# Substitutions in a minibinder against a YaeQ family protein

Target, a YaeQ family protein: MALRATIYKAELNVADTDRHYYGSHSLTVARHPSETDERMMVRLVAYALHAQEELAFTKGLSDTDEPDLWVKDLTGAVKLWIEVGQPEERRILRACGRAEEVIVYCYGGSASKIWWDGVKNKLERTRNLKIVNLPSDQSKALAQLAERTMRLNANISDGVVYFSADKGEVSIEPETWR

Starting binder, 78 residues: QSNLSDEDRAIVRRLLRRLSPGERKFFELMREEHRRFKRRNRKREPNFNIRFIRKHFSGLGFTKDEITLLMKYYGIID

Modelled complex:
């Protein structure tokens, strides 16, 4: 029996003053059975930080050949490959060979730090990789905003995401590790 | 909003012509977010959007008074 994703709906408004991007997005977000609310909401923050017409959620955890989000050009070339979590270095290296830019959004506090310390030397030769950590108190607070139908605002200034929903709000201060 | 004086409405009309399409979209998003906060029937809390708006438009060369007037027009403040 195949496990099915749970479908979430999000109306996401993005006001990003760092990029001068202002847009509204009606999103259908499939949460894989093994995915937590925290991980799903981190995917939404990553979406907001990179929001553009061509940005798409993929099959994610349902397909080992796809990231969590990507941007492709008209030829099908992958311009941006976004992973969420703590992927193995082998997966990150493969993504770096397939895409112009690879970004990993990690979270989980000490677990993410242990993961990064375990892989960073194996990745030191990459030239197109960025590692971004979300502080655990912030990603845990973000998880509390999850519900089946969400109205979300991401107001972005100086790299800080002021993220709000009907249930509350949280400031996300991403940390660049690489 | 209908709570502006005739003089203030004339000033706002000039300010609106000065805004780019992106800047107008910015204010529309802020208005929508503000209306959502009001519907939650919450006591007055720090509204990060006021500081966010003032910082952004100050950097674009709008005066404090002009930004205040735009926020009043969009119904973000009284």
């Amino acid at each position: 029996m195949a496990l099915r994703a749970t479908i979430y709906k999000a109306e996401l408004n993005v006001a990003d003053t760092d990029r001068h991007y202002y847009g509204s997005h009606s999103l259908t977000v499939a949460r894989h059975p093994s995915e937590t609310d925290e991980r799903m909401m981190v995917r939404l923050v990553a979406y907001a930080l990179h929001a553009q017409e061509e940005l798409a959620f993929t099959k994610g955890l349902s397909d080992t050949d796809e990231p969590d989000l990507w941007v492709k050009d008209l030829t099908g070339a992958v311009k941006l490959w976004i992973e969420v979590g703590q992927p193995e270095e082998r997966r990150i290296l493969r993504a770096c060979g397939r895409a112009e830019e690879v970004i990993v959004y990690c979270y989980g506090g000490s677990a993410s730090k242990i993961w990064w310390d375990g892989v960073k030397n194996k990745l030191e030769r990459t030239r197109n990789l960025k590692i971004v950590n979300l502080p655990s108190d912030q990603s845990k607070a973000l998880a509390q905003l999850a519900e089946r139908t969400m109205r979300l605002n991401a107001n972005i200034s100086d790299g800080v995401v002021y993220f709000s929903a009907d249930k509350g709000e949280v400031s996300i201060e991403p940390e660049t590790w690489r | 909003q209908s709570n502006l004086s005739d003089e203030d409405r004339a000033i706002v009309r000039r300010l609106l012509r000065r805004l780019s399409p992106g800047e107008r979209k910015f204010f529309e998003l802020m208005r929508e977010e503000h209306r959502r906060f009001k519907r939650r029937n919450r006591k007055r809390e720090p509204n990060f959007n006021i500081r966010f708006i003032r910082k952004h438009f100050s950097g674009l060369g709008f005066t404090k008074d002009e930004i205040t007037l735009l926020m009043k027009y969009y119904g973000i403040i009284d």

The site lies mostly on target β-strands, where Ala15, Tyr22 and Tyr162 offer packing surface among polar residues such as Arg151, Asn153 and Asn155. Acidic Asp166 and Glu169 lie nearby. The binder meets this surface with helices 2 and 3.

All structures and outcomes here are computed predictions, plausible but untested by experiment. Each variant is built from, and compared with, the best design so far, called the incumbent.

## p.Phe37His and p.Arg40Ser

Assume both substitutions enter helix 2. Is binding predicted to drop?

Result: Yes, it is predicted to drop sharply, and the starting design stays. Binder Arg40 rests on target Asp166 and hydrogen-bonds to the backbone there and at Ala165, while binder Phe37 grazes target Ser164 and Glu169. The variant cannot be placed reliably. Serine may be too short to reach the target, but either substitution could be responsible.

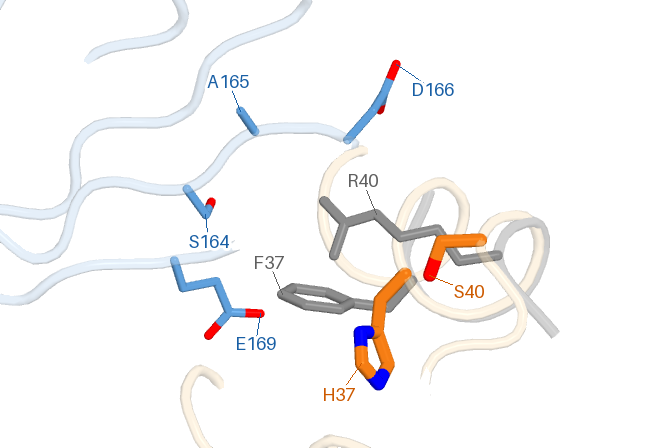
The p.Arg40Ser and p.Phe37His substitutions near target Ser164, Ala165, Asp166 and Glu169, with old side chains gray, new ones orange and target residues blue. Dashes in these pictures mark polar contacts in a single prediction; the discussion ignores those that don't recur across predictions.

## p.Glu45Val

Is the p.Glu45Val variant predicted to be the better binder?

Result: Yes, it is predicted to be better and becomes the incumbent. Neither side chain at this helix 3 position touches the target steadily, and binder Lys25 and Phe26 lose contacts with target Ser24 and Ala15, respectively. The contacts do not explain the gain.

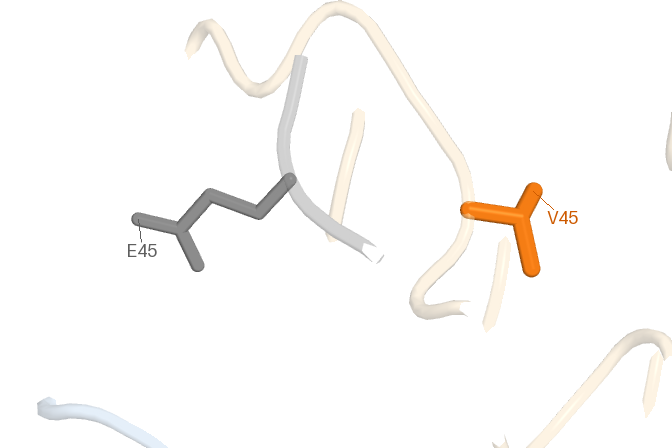
The p.Glu45Val substitution, with the old binder laid onto the new pose and no target residue close enough to draw.

## p.Glu33Gln and p.Phe48His

Would this pair hurt how the binder sticks to the target?

Result: No, it is expected to help, and both substitutions carry forward. In helix 2, binder Gln33 keeps glutamate's packing against target Asn153 and hydrogen bond to Asn155, but loses the bond to Ser164. In helix 3, binder His48 lies against target Tyr162, as phenylalanine does. Binder Arg36 gains hydrogen bonds to the target backbone at Glu11 and Leu152. A neutral amide may suit the asparagines, although neither substitution is tested alone.

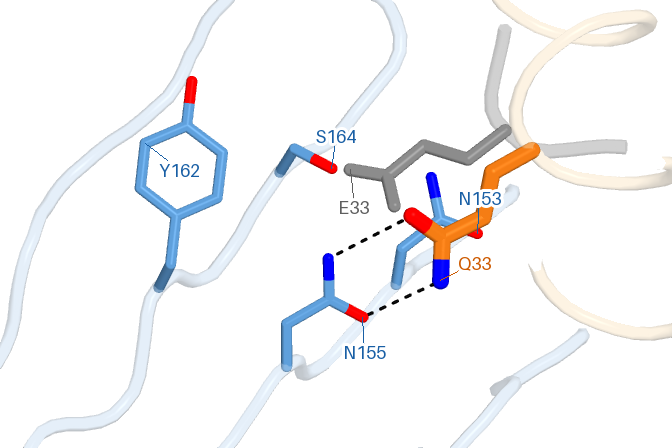
The p.Glu33Gln substitution beside target Asn153, Asn155, Tyr162 and Ser164.

## p.Gln33Met and p.Arg39Lys

Does this helix 2 variant gain or lose predicted affinity?

Result: It loses a great deal of predicted affinity and is dropped. No dependable pose emerges. Methionine lacks the amide with which binder Gln33 bonds to target Asn155, a possible cause. Lysine preserves the positive charge that binder Arg39 holds near target Arg151.

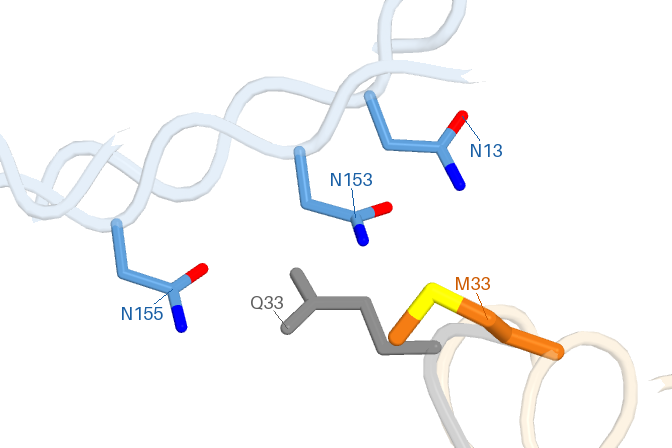
The p.Gln33Met substitution, laid onto the earlier pose, with target Asn13, Asn153 and Asn155.

## p.Glu32Pro and p.Arg40Asn

Suppose helix 2 takes both substitutions. What happens to binding?

Result: It is predicted to weaken greatly, so the incumbent stays. Binder Glu32 only brushes target Asn13, whereas binder Arg40 holds target Ala165 and Asp166 and now forms a salt bridge with Glu169. The variant's placement is uncertain. Proline may disrupt the helix, and asparagine may lack the necessary reach.

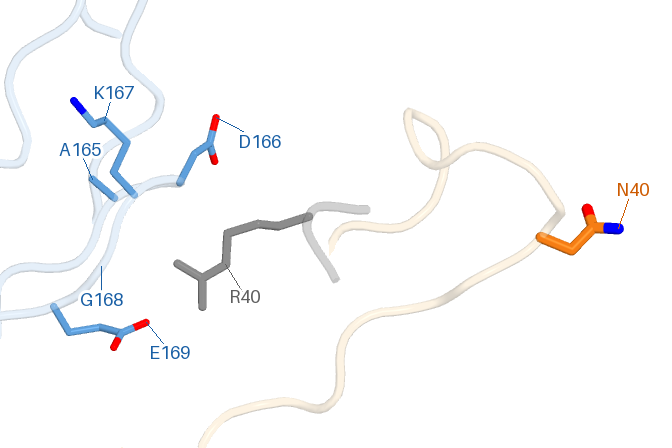
The p.Arg40Asn substitution, laid onto the earlier pose, with target Ala165 through Glu169.

## p.Arg36Gln and p.Arg40Leu

Assume these helix 2 arginines are both replaced. Is binding predicted to drop?

Result: No, it is predicted to rise, giving a new incumbent. Binder Arg36 sits against the like-charged target Arg151. Glutamine keeps that packing and the hydrogen bond to target Asn153, and trades bonds to the target's Glu11 and Leu152 backbone for bonds to Asp166 and the Arg151 backbone. Binder Leu40 gives up arginine's polar contacts but still covers target Asp166.

Binder Phe37 also settles onto target Ser164 and Ala165, and binder Arg42 bonds to the target's Asp166 backbone. Reduced repulsion and added packing plausibly contribute, but the gain belongs to the pair.

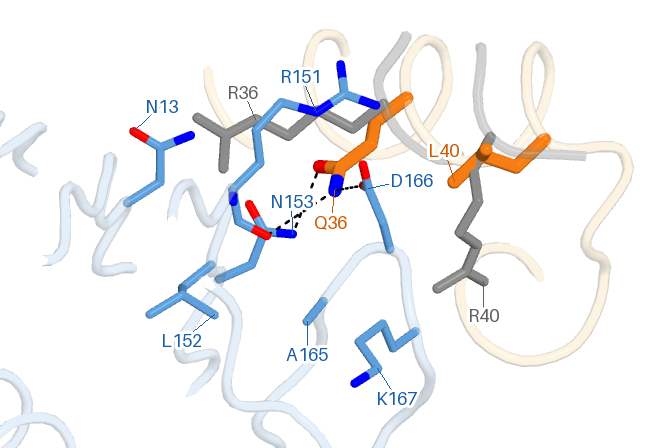
The p.Arg36Gln and p.Arg40Leu substitutions with target Arg151, Asn153, Ala165 and Asp166.

## p.Val45Glu and p.His48Phe

Is this double reversion in helix 3 predicted to be the better binder?

Result: No, it is predicted to be worse and is set aside. Binder Val45 by now nestles against target Tyr162, Ser164 and Glu169, while glutamate makes no lasting contact, perhaps repelled by Glu169. Binder Arg44 also loses its packing against target Glu169. Either ring at binder position 48 meets target Tyr162. The earlier gain from valine alone points toward position 45.

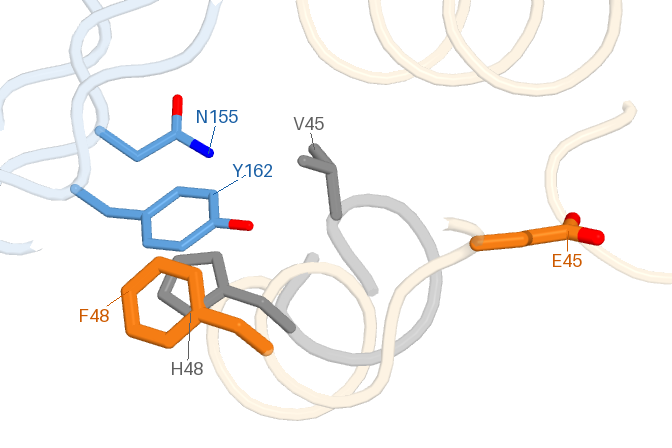
The p.Val45Glu and p.His48Phe substitutions near target Asn155 and Tyr162, with the old binder laid onto the new pose.

## p.Phe26Trp and p.Gln33Trp

Would these tryptophans in helix 2 hurt binding?

Result: Yes, they are predicted to hurt badly, and neither is kept. Binder Trp26 retains target Ala15 and Tyr22 but loses Thr17. Binder Trp33 lies against target Asn153, Ser164 and Ala165, without the bond to Asn155. The binder shifts, and its Leu29 leaves target Asn13, Ala15 and Tyr22, suggesting too much bulk at one or both positions.

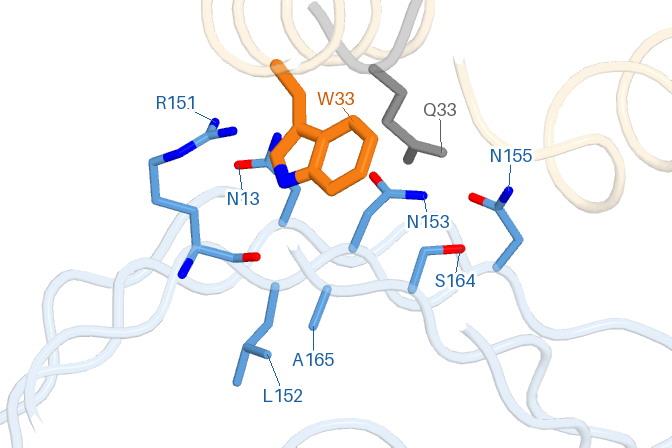
The p.Gln33Trp substitution among target Asn153, Asn155, Ser164 and Ala165.

## p.Met30Leu and p.Gln36Arg

Compared with the incumbent, does this helix 2 variant gain or lose modelled affinity?

Result: It loses modelled affinity and is discarded. Either residue at binder position 30 merely skims target Ala15 and Asn155. Binder Arg36 forms a salt bridge with target Asp166, but loses glutamine's bond to the target's Arg151 backbone and brings positive charge back beside that residue. These costs may outweigh the salt bridge, though leucine could contribute.

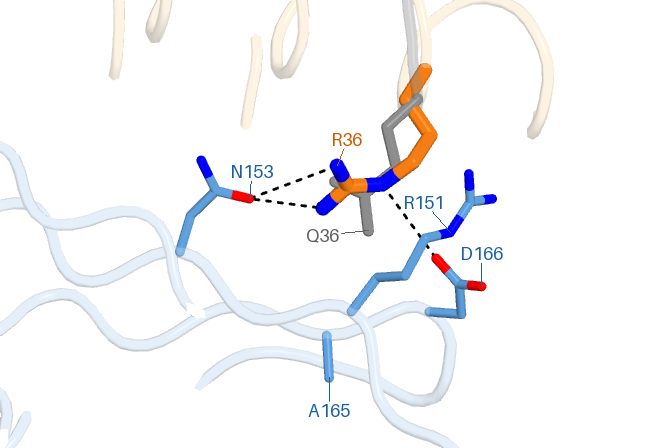
The p.Gln36Arg substitution with target Arg151, Asn153, Ala165 and Asp166.

## p.Val45Thr

Suppose p.Val45Thr enters helix 3. What happens to binding?

Result: Little change is predicted, so valine stays. Threonine keeps the packing against target Tyr162 and Ser164, loses that against Glu169, and adds a hydrogen bond to Tyr162. The small, branched shape the two side chains share may be what matters.

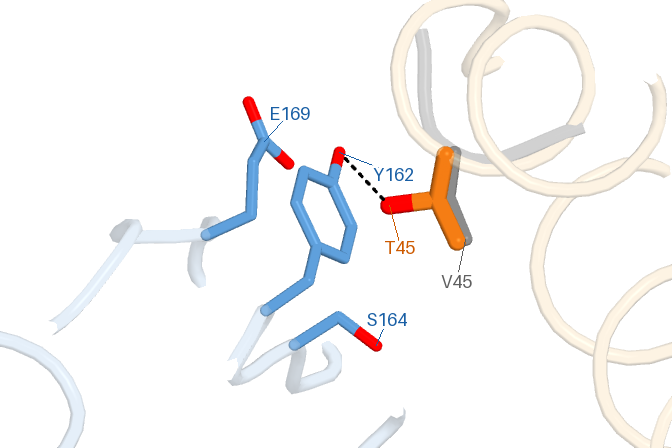
The p.Val45Thr substitution beside target Tyr162, Ser164 and Glu169.

## p.Phe37Ile and p.Phe52Asn

Assume both phenylalanines are replaced. Is binding predicted to drop?

Result: Yes, it is predicted to drop, and the incumbent stands. In helix 3, binder Phe52 spans target Ala15, Thr17, Asn155, Ile156 and Ser157, whereas asparagine offers only hydrogen bonds to Thr17 and Asn155. In helix 2, binder Ile37 meets target Glu169 instead of Ser164 and Ala165. The new bonds probably cannot replace broad aromatic packing, but each substitution's share is unknown.

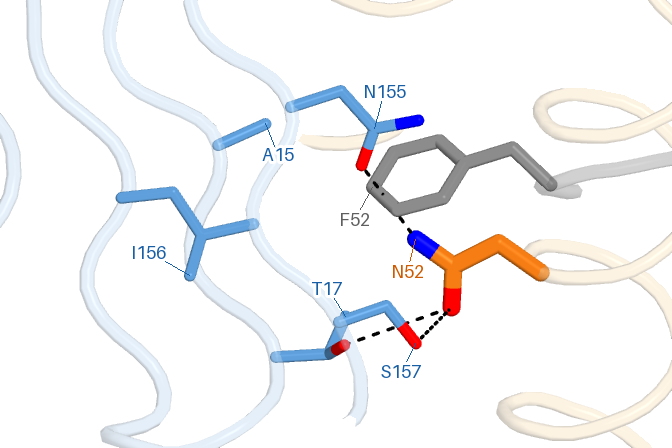
The p.Phe52Asn substitution with target Ala15, Thr17, Asn155, Ile156 and Ser157.

## p.Gly22Leu and p.Gln33Tyr

Is this helix 2 variant predicted to bind better?

Result: No, it is predicted to bind worse and is not kept. Binder Leu22 leans on target Tyr22, which glycine scarcely reaches. Binder Tyr33 covers target Asn153 and Asn155 but lacks glutamine's hydrogen bond. That loss may matter, as may the added bulk at either position.

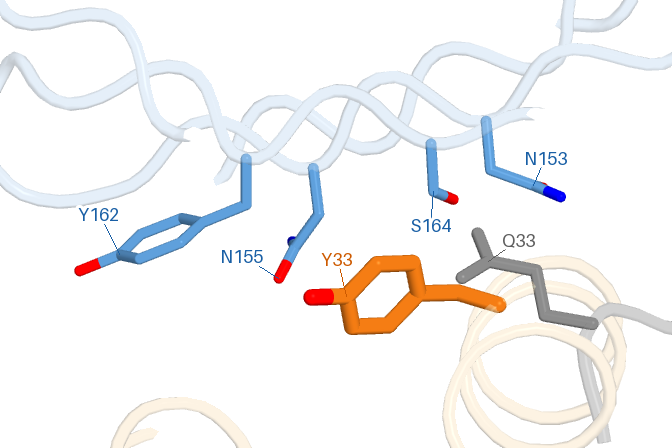
The p.Gln33Tyr substitution near target Asn153, Asn155, Tyr162 and Ser164.

## p.Gly22Phe

Would p.Gly22Phe alone hurt how the binder sticks?

Result: Yes, it is predicted to hurt, so glycine stays. The new ring turns a glancing contact with target Tyr22 into packing, while binder Gln36 loses its bond to the target's Arg151 backbone. The local contacts do not explain the decline; extra bulk may nudge helix 2.

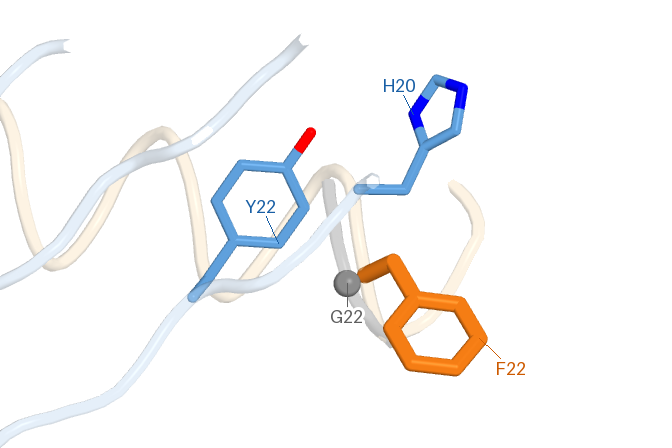
The p.Gly22Phe substitution beside target His20 and Tyr22.

## p.Arg42Tyr

Does this loop variant gain or lose predicted affinity?

Result: Neither; predicted affinity is about level, and the incumbent remains. Binder Arg42 bonds to the target's Asp166 backbone, whereas tyrosine rests against and hydrogen-bonds to target Glu169. The exchange appears roughly even.

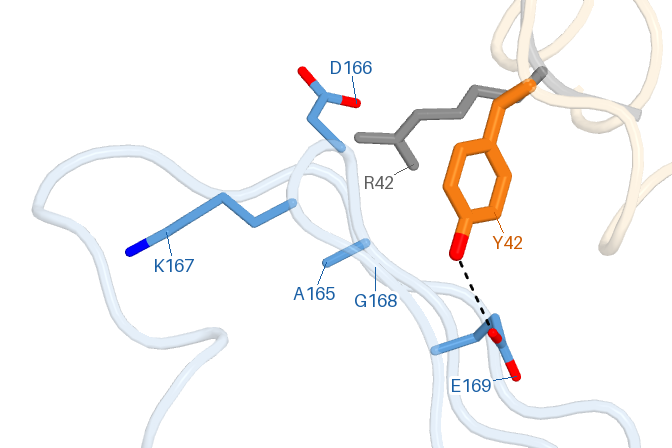
The p.Arg42Tyr substitution with target Ala165 through Glu169.

## p.Phe26Trp and p.Leu40Tyr

Suppose both substitutions enter helix 2. What happens to binding?

Result: It is expected to weaken severely, and neither is retained. In the incumbent, Phe26 sits on target Ala15, Thr17 and Tyr22, and binder Leu40 on target Asp166. The larger rings may fit poorly, but without a trustworthy pose the cause stays open.

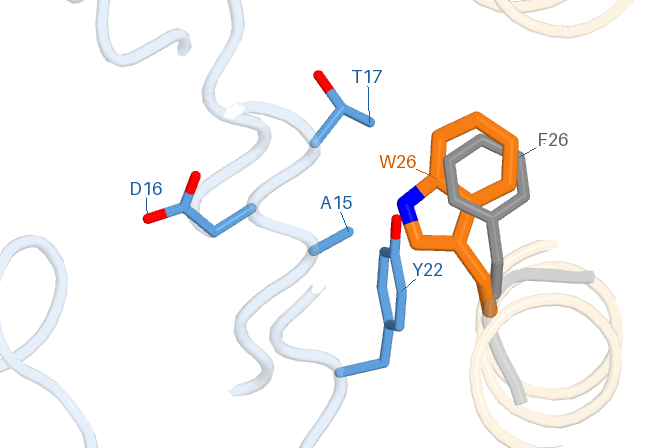
The p.Phe26Trp substitution, laid onto the earlier pose, with target Ala15, Asp16, Thr17 and Tyr22.

## The final design and what the target wants

The best design carries p.Glu33Gln, p.Arg36Gln, p.Arg40Leu, p.Glu45Val and p.Phe48His. It is predicted to bind far better than the start, with a confidently modelled interface.

Final binder: QSNLSDEDRAIVRRLLRRLSPGERKFFELMREQHRQFKRLNRKRVPNHNIRFIRKHFSGLGFTKDEITLLMKYYGIID

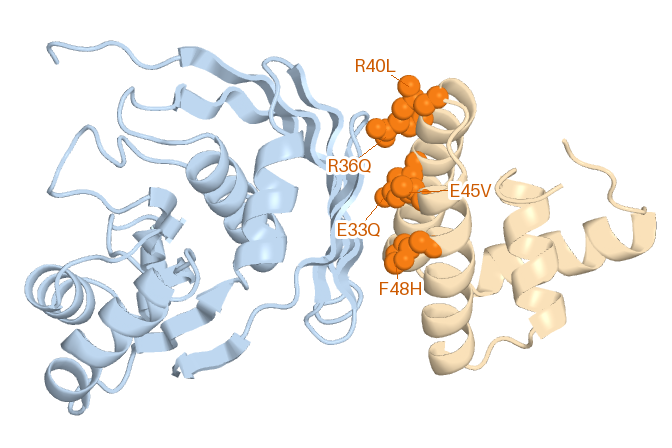
The whole final complex, with the target pale blue, the binder pale orange and side chains that differ from the start as orange spheres.

The predictions favor hydrophobic packing from binder Phe26, Leu29 and Phe52 across the patch formed by target Ala15, Thr17 and Tyr22. Beside it they favor neutral amides, with binder Gln33 bonding to target Asn155 and binder Gln36 to target Arg151, Asn153 and Asp166.

Binder Phe37 and Leu40 cover target Ser164 through Asp166. Binder His48 and a small branched residue at 45, valine or threonine, meet target Tyr162, while binder position 42 accepts arginine or tyrosine. Binder Lys55 and His56 supply polar contacts that no variant probes.

The predictions argue against phenylalanine at binder position 22 and glutamate at 45. On the weaker evidence of paired substitutions, they also discourage tryptophan at 26, proline at 32, methionine or aromatics at 33, arginine at 36, serine, asparagine or tyrosine at 40, and replacing the phenylalanines at 37 and 52.